Tuning a minibinder against a thiamine-binding protein domain

The target is a thiamine-binding protein domain-containing protein from Candidatus Argoarchaeum ethanivorans. Its binding site spans strands, neighboring loops and a helical face.

Target sequence: MCVTLNVTAELQIVVLGTDDTSMSDFVAIAAATLEKLNINYQITPMGTAVEGSLDDILESVKAIHEAIVSTGAKRIVTHLTIDDRRDRPKGLDGKVASVKSKSH

Starting minibinder, 81 residues: SDFADVLKARLFNALQNVEDFTLTGVEVEKDGDALEITVTLIDDDGKEEKIKFLFLGIPENPDAVVEIAKEIVKDYIEDNS

Backbone model:
Amino acid sequence: MCVTLNVTAELQIVVLGTDDTSMSDFVAIAAATLEKLNINYQITPMGTAVEGSLDDILESVKAIHEAIVSTGAKRIVTHLTIDDRRDRPKGLDGKVASVKSKSH
Amino acid sequence: SDFADVLKARLFNALQNVEDFTLTGVEVEKDGDALEITVTLIDDDGKEEKIKFLFLGIPENPDAVVEIAKEIVKDYIEDNS
């Protein structure tokens, strides 16, 4: 059995180069792609976080790009910051739980 | 909203010194899980250009949004000059 290590990441996707007013459609496409791939994501006051295996995160970004390009978008700029922590692996929820445990 | 207002002001100030274009507007709108920013520029011929930024995943720090926007606007101007 392979042990699949989860990473956490912050993802920002910037779409340019359309005259179309349907930029909100790109939001819906990206969200539907993440849900279809069963990616855990969370909106926080400090930003948007995603969680999954490294392979799943990278595939989800690729899938979002393909879906957005299929609508006619000409340029996409993506910022992805990955926290691949193998010394003490935690998911988004695990980070919160760990803090509470250590308070005792 | 305070975040959108702060970001709008920060973007308006940061994008003032774009060569050969005049910044005429910045709009910031939160759309569910995303942030939509529209930058409006007028070139030397008076032609209006709109650059729309759609963020899925709002950055933790508004300075990150400003820096991304500055790079994208700079690249746009270089490609269209």

All structures here, and all gains or losses in binding, are computed rather than measured. Each variant mutates the binder that is the running best and is compared with it.

At the start, the binder's third strand places Phe53 and Phe55 against target Val14, Leu54 against target Val15, Met23 and Phe26, and Leu56 against target Ala30. In its second helix, Ile68 meets target His79, Ile72 covers target Val14, Leu16 and Val77, and Asp75 forms a salt bridge with target Arg75.

The first variant, D33V with A34G and E60D, is expected to be a stronger binder. In a binder loop, Asp33 touches only target Ile43, whereas valine also reaches Thr44 and Pro45, perhaps suiting this fairly nonpolar patch. Binder Gly34, in the second strand, stays peripheral, and shortening loop residue 60 loses contact with target Met46. All three mutations are carried forward, their individual effects unresolved.

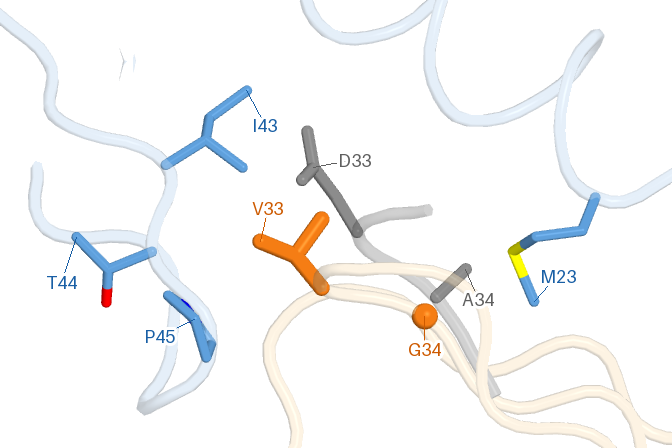
D33V and A34G near target Met23, Ile43, Thr44 and Pro45, with the old binder overlaid on the new pose, old side chains gray, new ones orange and target residues blue. Only one of the repeated predictions is pictured each time, with dashes for its possible hydrogen bonds; the text counts only contacts that most of the models share.

For G34W, L54T and D75W, the predicted effect is negative. The binder cannot be placed reliably, so its new contacts are unknown. Threonine may cover target Met23 and Phe26 less well than leucine, and tryptophan cannot replace the salt bridge to target Arg75.

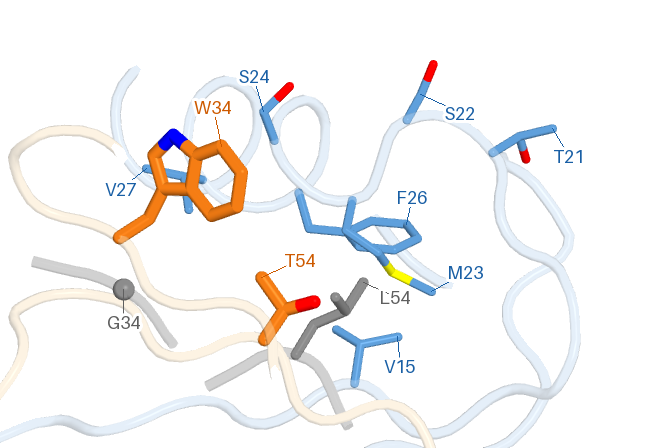
L54T and G34W with target Val15, Met23, Phe26 and Val27.

F55I with D60E leaves predicted binding about the same. Isoleucine rests on target Val14 as phenylalanine does, suggesting that the ring is dispensable, while glutamate regains target Met46. Neither mutation is kept.

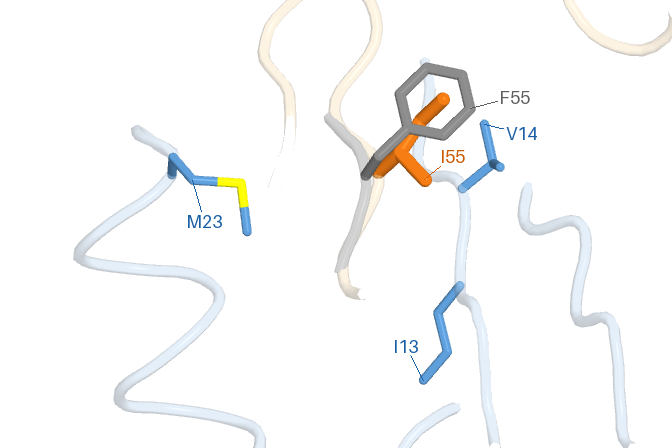
F55I beside target Ile13, Val14 and Met23.

Pairing V33S with L35Q is expected to give a weaker binder. Its placement is uncertain, but both mutations make nonpolar side chains polar, and serine may give up valine's fit against target Ile43, Thr44 and Pro45.

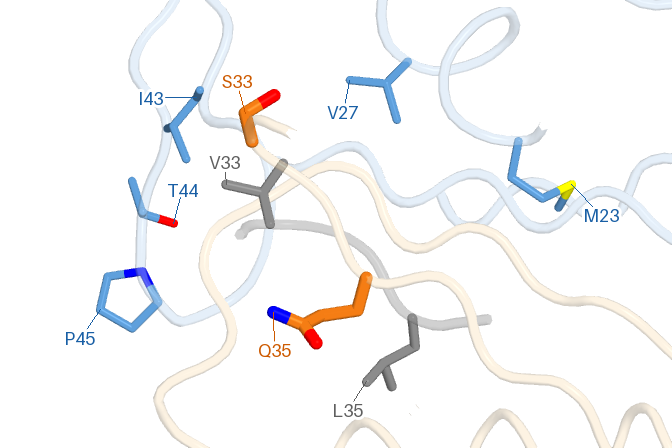
V33S and L35Q with target Met23, Val27, Ile43 and Pro45.

L35A and F53I together have a large positive predicted effect. Binder Ala35, in the second strand, only grazes target Met23, as leucine does. Binder Ile53 trades phenylalanine's packing against target Leu16 for light contact along Val14 to Leu16. These contacts hardly explain the gain. The smaller side chains may let the binder settle differently: its Lys52 now hydrogen-bonds to the backbone of target Asp19 and Thr21, and its Leu54 reaches target Ser22, although its Val33 leaves target Thr44 and Pro45. This becomes the running best.

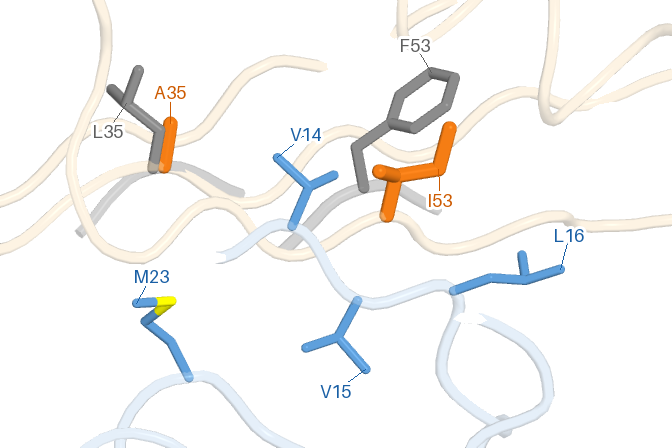
F53I and L35A near target Val14, Val15, Leu16 and Met23.

With K52P and L54Y, both in the third strand, the design is expected to be a stronger binder. Proline loses lysine's hydrogen bonds to target Asp19 and Thr21, but keeps the backbone bond to target Gly17 and nestles against Gly17 and Thr18. Tyrosine preserves leucine's backbone bond to target Val15 and its contact with Met23 and Phe26, then extends to the target loop, hydrogen-bonding with Thr21. A ring tipped with a hydroxyl seems suited to this boundary between nonpolar and polar surface. Both mutations join the running best.

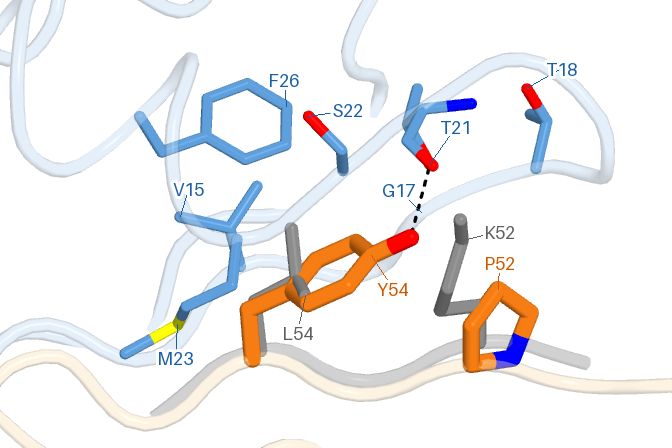
L54Y and K52P with target Val15, Gly17, Thr18, Thr21, Met23 and Phe26.

Y54K with E71I is expected to make a much weaker binder. No dependable arrangement of the complex emerges. Binder Glu71, in the second helix, only skims target Arg75, so the likelier cost is replacing tyrosine's ring with a charge beside target Met23 and Phe26.

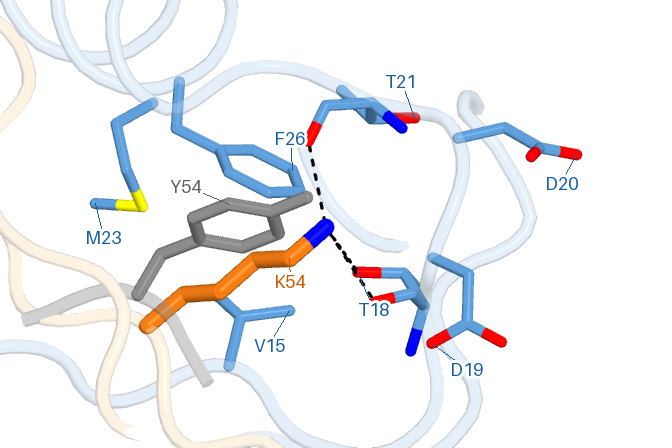
Y54K near target Val15, Thr21, Met23 and Phe26.

The predicted effect of Y54L with I72V is strongly negative. Leucine retains target Met23 and Phe26 but loses the bonds to Thr21, and binder Pro52 lets go of target Gly17 and Thr18, hinting that proline relies on the nearby tyrosine. The shorter binder Val72 may also contribute, since it keeps target Leu16 but loses Arg75.

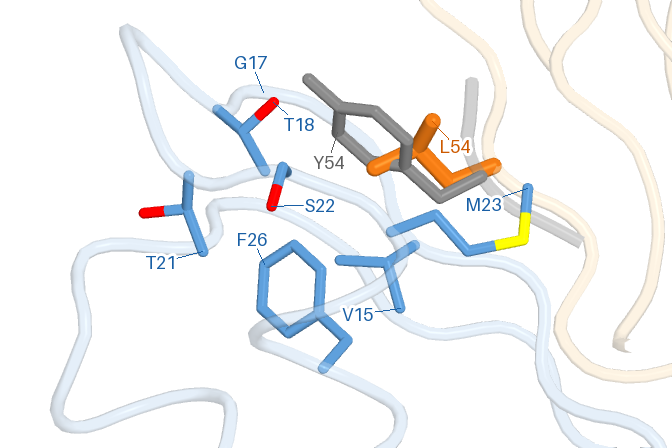
Y54L with target Gly17, Thr21, Met23 and Phe26.

A variant carrying F55D and G57N is expected to be a far weaker binder. Its binding geometry is unresolved. Aspartate would put a charge against nonpolar target Val14, while asparagine might crowd the binder loop where glycine lies near target Gln12 and Pro45 to Gly47.

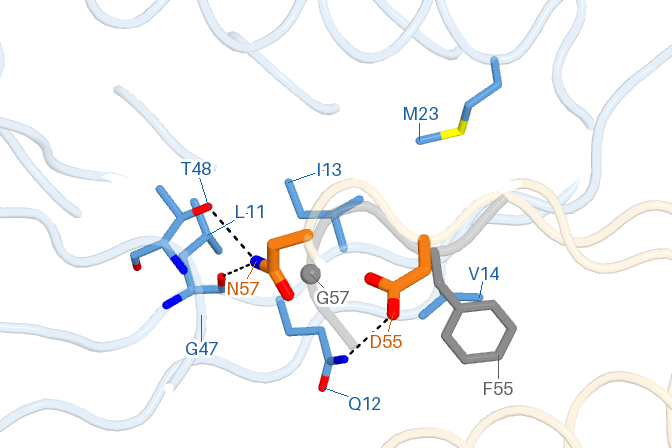
G57N and F55D near target Gln12, Val14 and Gly47.

P52S and F55L have a large negative predicted effect. Serine keeps the backbone bond to target Gly17 but lacks proline's packing there and on Thr18. Leucine merely brushes target Val14, and binder Tyr54 loses a hydrogen bond to target Thr21, suggesting a looser fit along the strand.

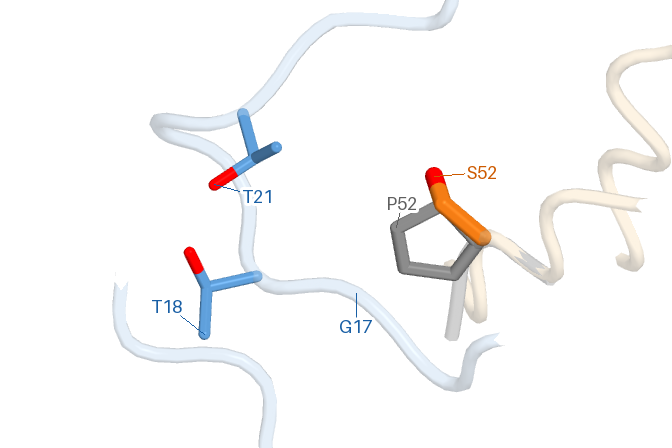
P52S beside target Gly17, Thr18 and Thr21.

Combining G34A, K50R and I72L is expected to yield a much weaker binder. Alanine gains packing against target Met23, and arginine, in the third strand, makes faint contact with target Thr18 and Asp19. However, binder Leu72 loses target Leu16, binder Val33 and Leu56 both lose target Val27, and Leu56 also leaves target Met23. These losses plausibly outweigh the gains.

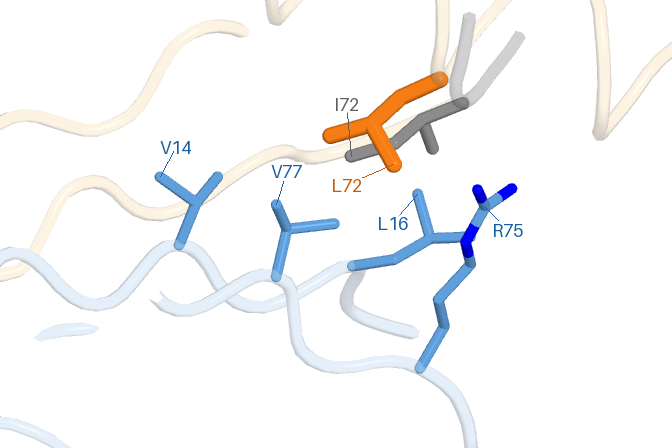
I72L with target Val14, Leu16, Arg75 and Val77.

For P52E with L56E, the predicted effect is strongly negative. In the running best, binder Leu56 sits among target Ile13, Met23, Phe26 and Val27. The variant has no trustworthy placement, but burying glutamate among these nonpolar residues would probably be costly.

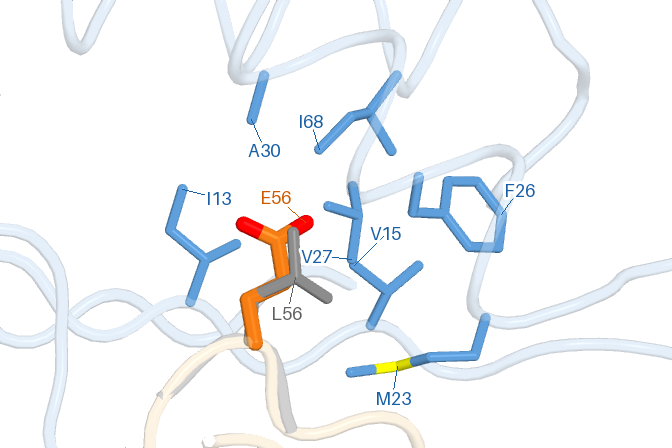
L56E overlaid on the earlier design's pose, with target Ile13, Met23, Phe26 and Val27.

V33N, I72L and Y76D make a variant expected to be a weaker binder. Asparagine gives up target Val27 but hydrogen-bonds to the backbone of target Thr44 and Gly47, while binder loop residue Ile58 shifts its backbone bond from target Pro45 to Met46. In the second helix, aspartate gains target Leu16 and a salt bridge to target Lys74, where tyrosine has no lasting contact. Binder Leu72 again loses target Leu16. New polar bonds may not repay lost packing, since they must compete with water.

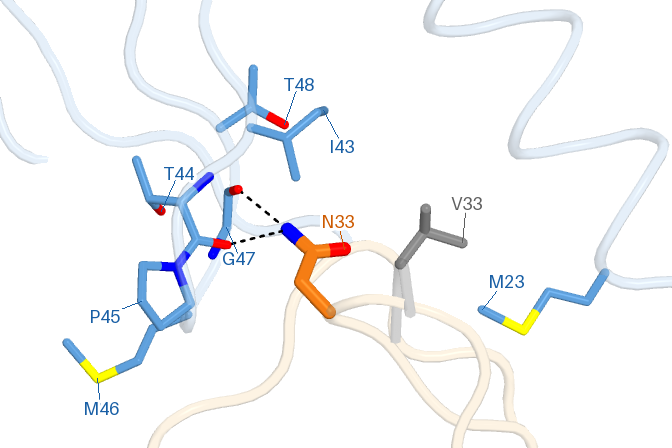
V33N near target Ile43, Thr44, Pro45 and Gly47.

F55N with L56F is expected to produce a far weaker binder. Asparagine still touches target Val14 and adds a hydrogen bond to Gln12, but offers less nonpolar surface. Phenylalanine reaches target Ala30 while losing leucine's contacts with Met23 and Phe26, and binder Ile58 loses its bond to target Pro45.

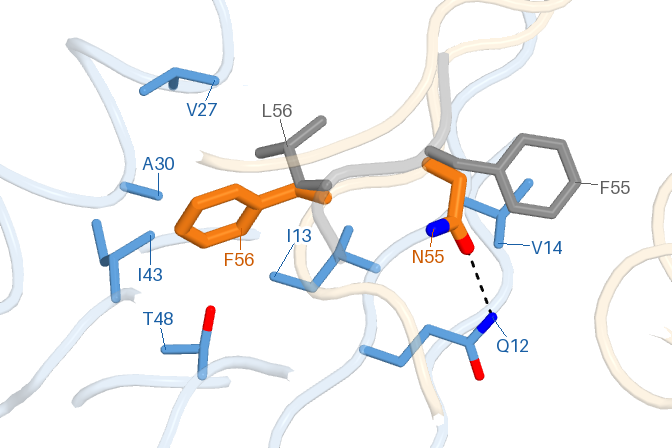
L56F and F55N with target Gln12, Val14, Val27 and Ala30.

When V33N comes with E49H and K50R, the predicted effect is negative. Asparagine again bonds to the backbone of target Thr44 and Gly47, while the two third-strand mutations contribute little or no contact. Binder Ile58 loses its backbone bond to target Pro45, as it does in the earlier V33N variant. This points toward Asn33 disturbing the fit around that target loop, without isolating it.

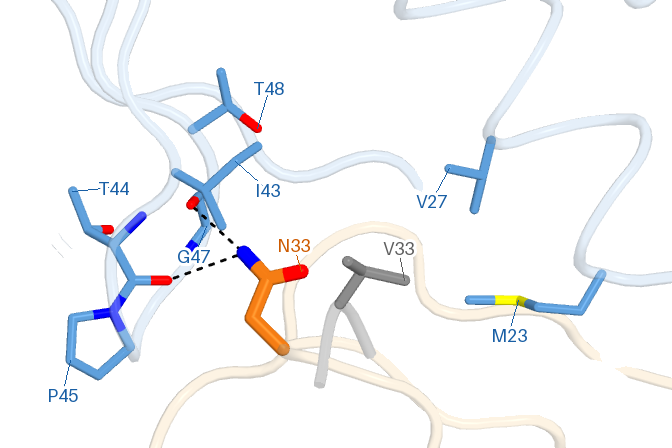
V33N with target Val27, Ile43, Thr44, Pro45 and Gly47.

Y54V and L56F have a strongly negative predicted effect. Valine keeps the backbone bond to target Val15 but lacks tyrosine's reach to Gly17, Thr21 and Ser22. Binder Phe56 again leaves target Met23 and Phe26, now touching target Ala30, Leu34 and Thr48, so the larger ring seems a poor match for leucine's spot.

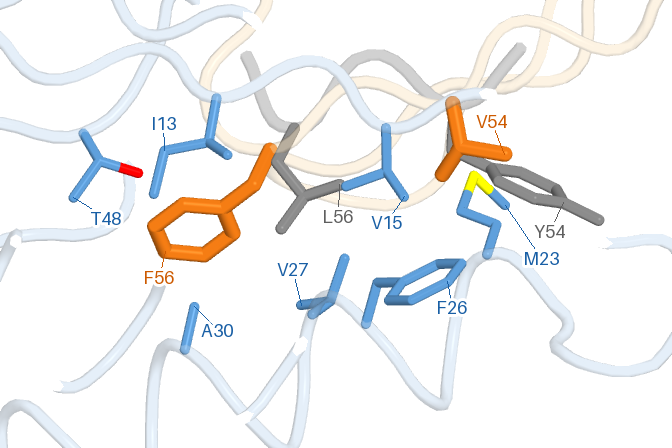
L56F and Y54V near target Val15, Met23, Phe26 and Ala30.

With G32Y and A35W, the design is expected to be a much weaker binder. Glycine lightly touches target Thr44 and Pro45, and alanine target Met23, but neither bulky replacement holds a contact. Binder Ile58 also loses its bond to target Pro45, so the harm may come indirectly through the binder's shape.

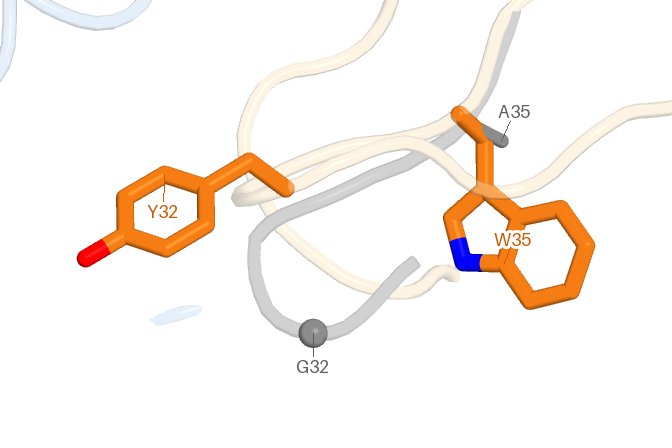
G32Y and A35W, with the old binder overlaid on the new pose and no target residue near enough to draw.

The predicted effect of P59T with D75S is strongly negative. Binder loop residue 59 stays marginal near target Gln12 and Met46, while serine reduces the salt bridge with target Arg75 to a hydrogen bond. Lost charge pairing is a plausible cause, though contacts with target Thr18 and the Pro45 backbone also disappear.

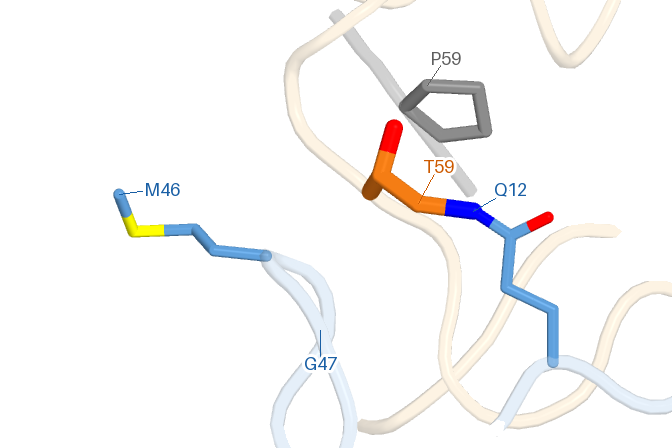
P59T beside target Gln12, Met46 and Gly47.

G34E, Y54M and F55M are expected to give a far weaker binder. The complex is too uncertain to read contacts from. Methionine lacks tyrosine's hydroxyl for target Thr21, and glutamate would bring a charge near target Met23.

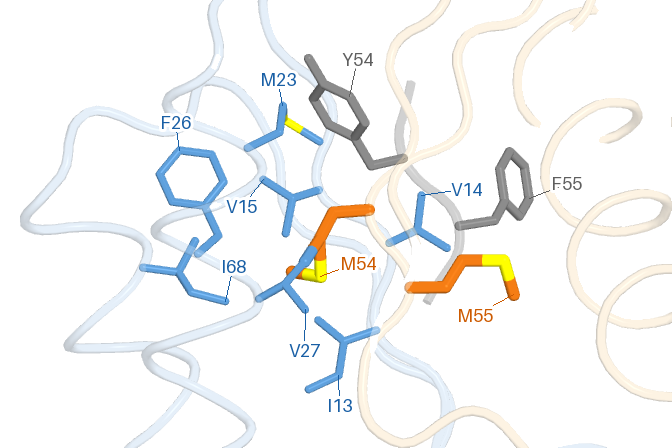
Y54M and F55M with target Val14, Val15, Met23 and Phe26.

The overall best carries D33V, A34G, L35A, K52P, F53I, L54Y and E60D, and is expected to be a far stronger binder than the starting design, with a confidently predicted interface.

Final sequence: SDFADVLKARLFNALQNVEDFTLTGVEVEKDGVGAEITVTLIDDDGKEEKIPIYFLGIPDNPDAVVEIAKEIVKDYIEDNS

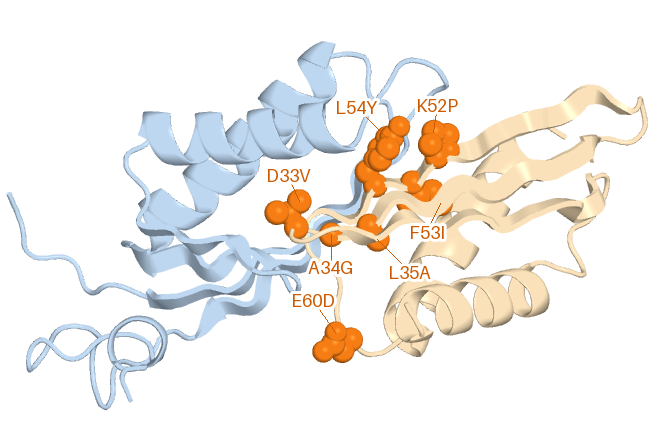
The whole final complex, with the target pale blue, the binder pale orange and side chains that differ from the start as orange spheres.

The predictions favor a binder whose backbone pairs with the target, with positions 52, 54, 56 and 58 bonded to target Gly17, Val15, Ile13 and Pro45. Along that stretch they favor proline at 52, tyrosine at 54 to link target Met23 and Phe26 with Thr21, phenylalanine or isoleucine at 55 over target Val14, and leucine at 56 against the target helix. Around it they favor valine at 33, small residues at 32, 34 and 35, isoleucine at 72 on target Leu16, and aspartate at 75 opposite target Arg75. Because the mutations come in groups, these preferences are inferences. The predictions disfavor charges at binder positions 54 to 56, extra bulk at 56, and trading nonpolar packing for added polar bonds.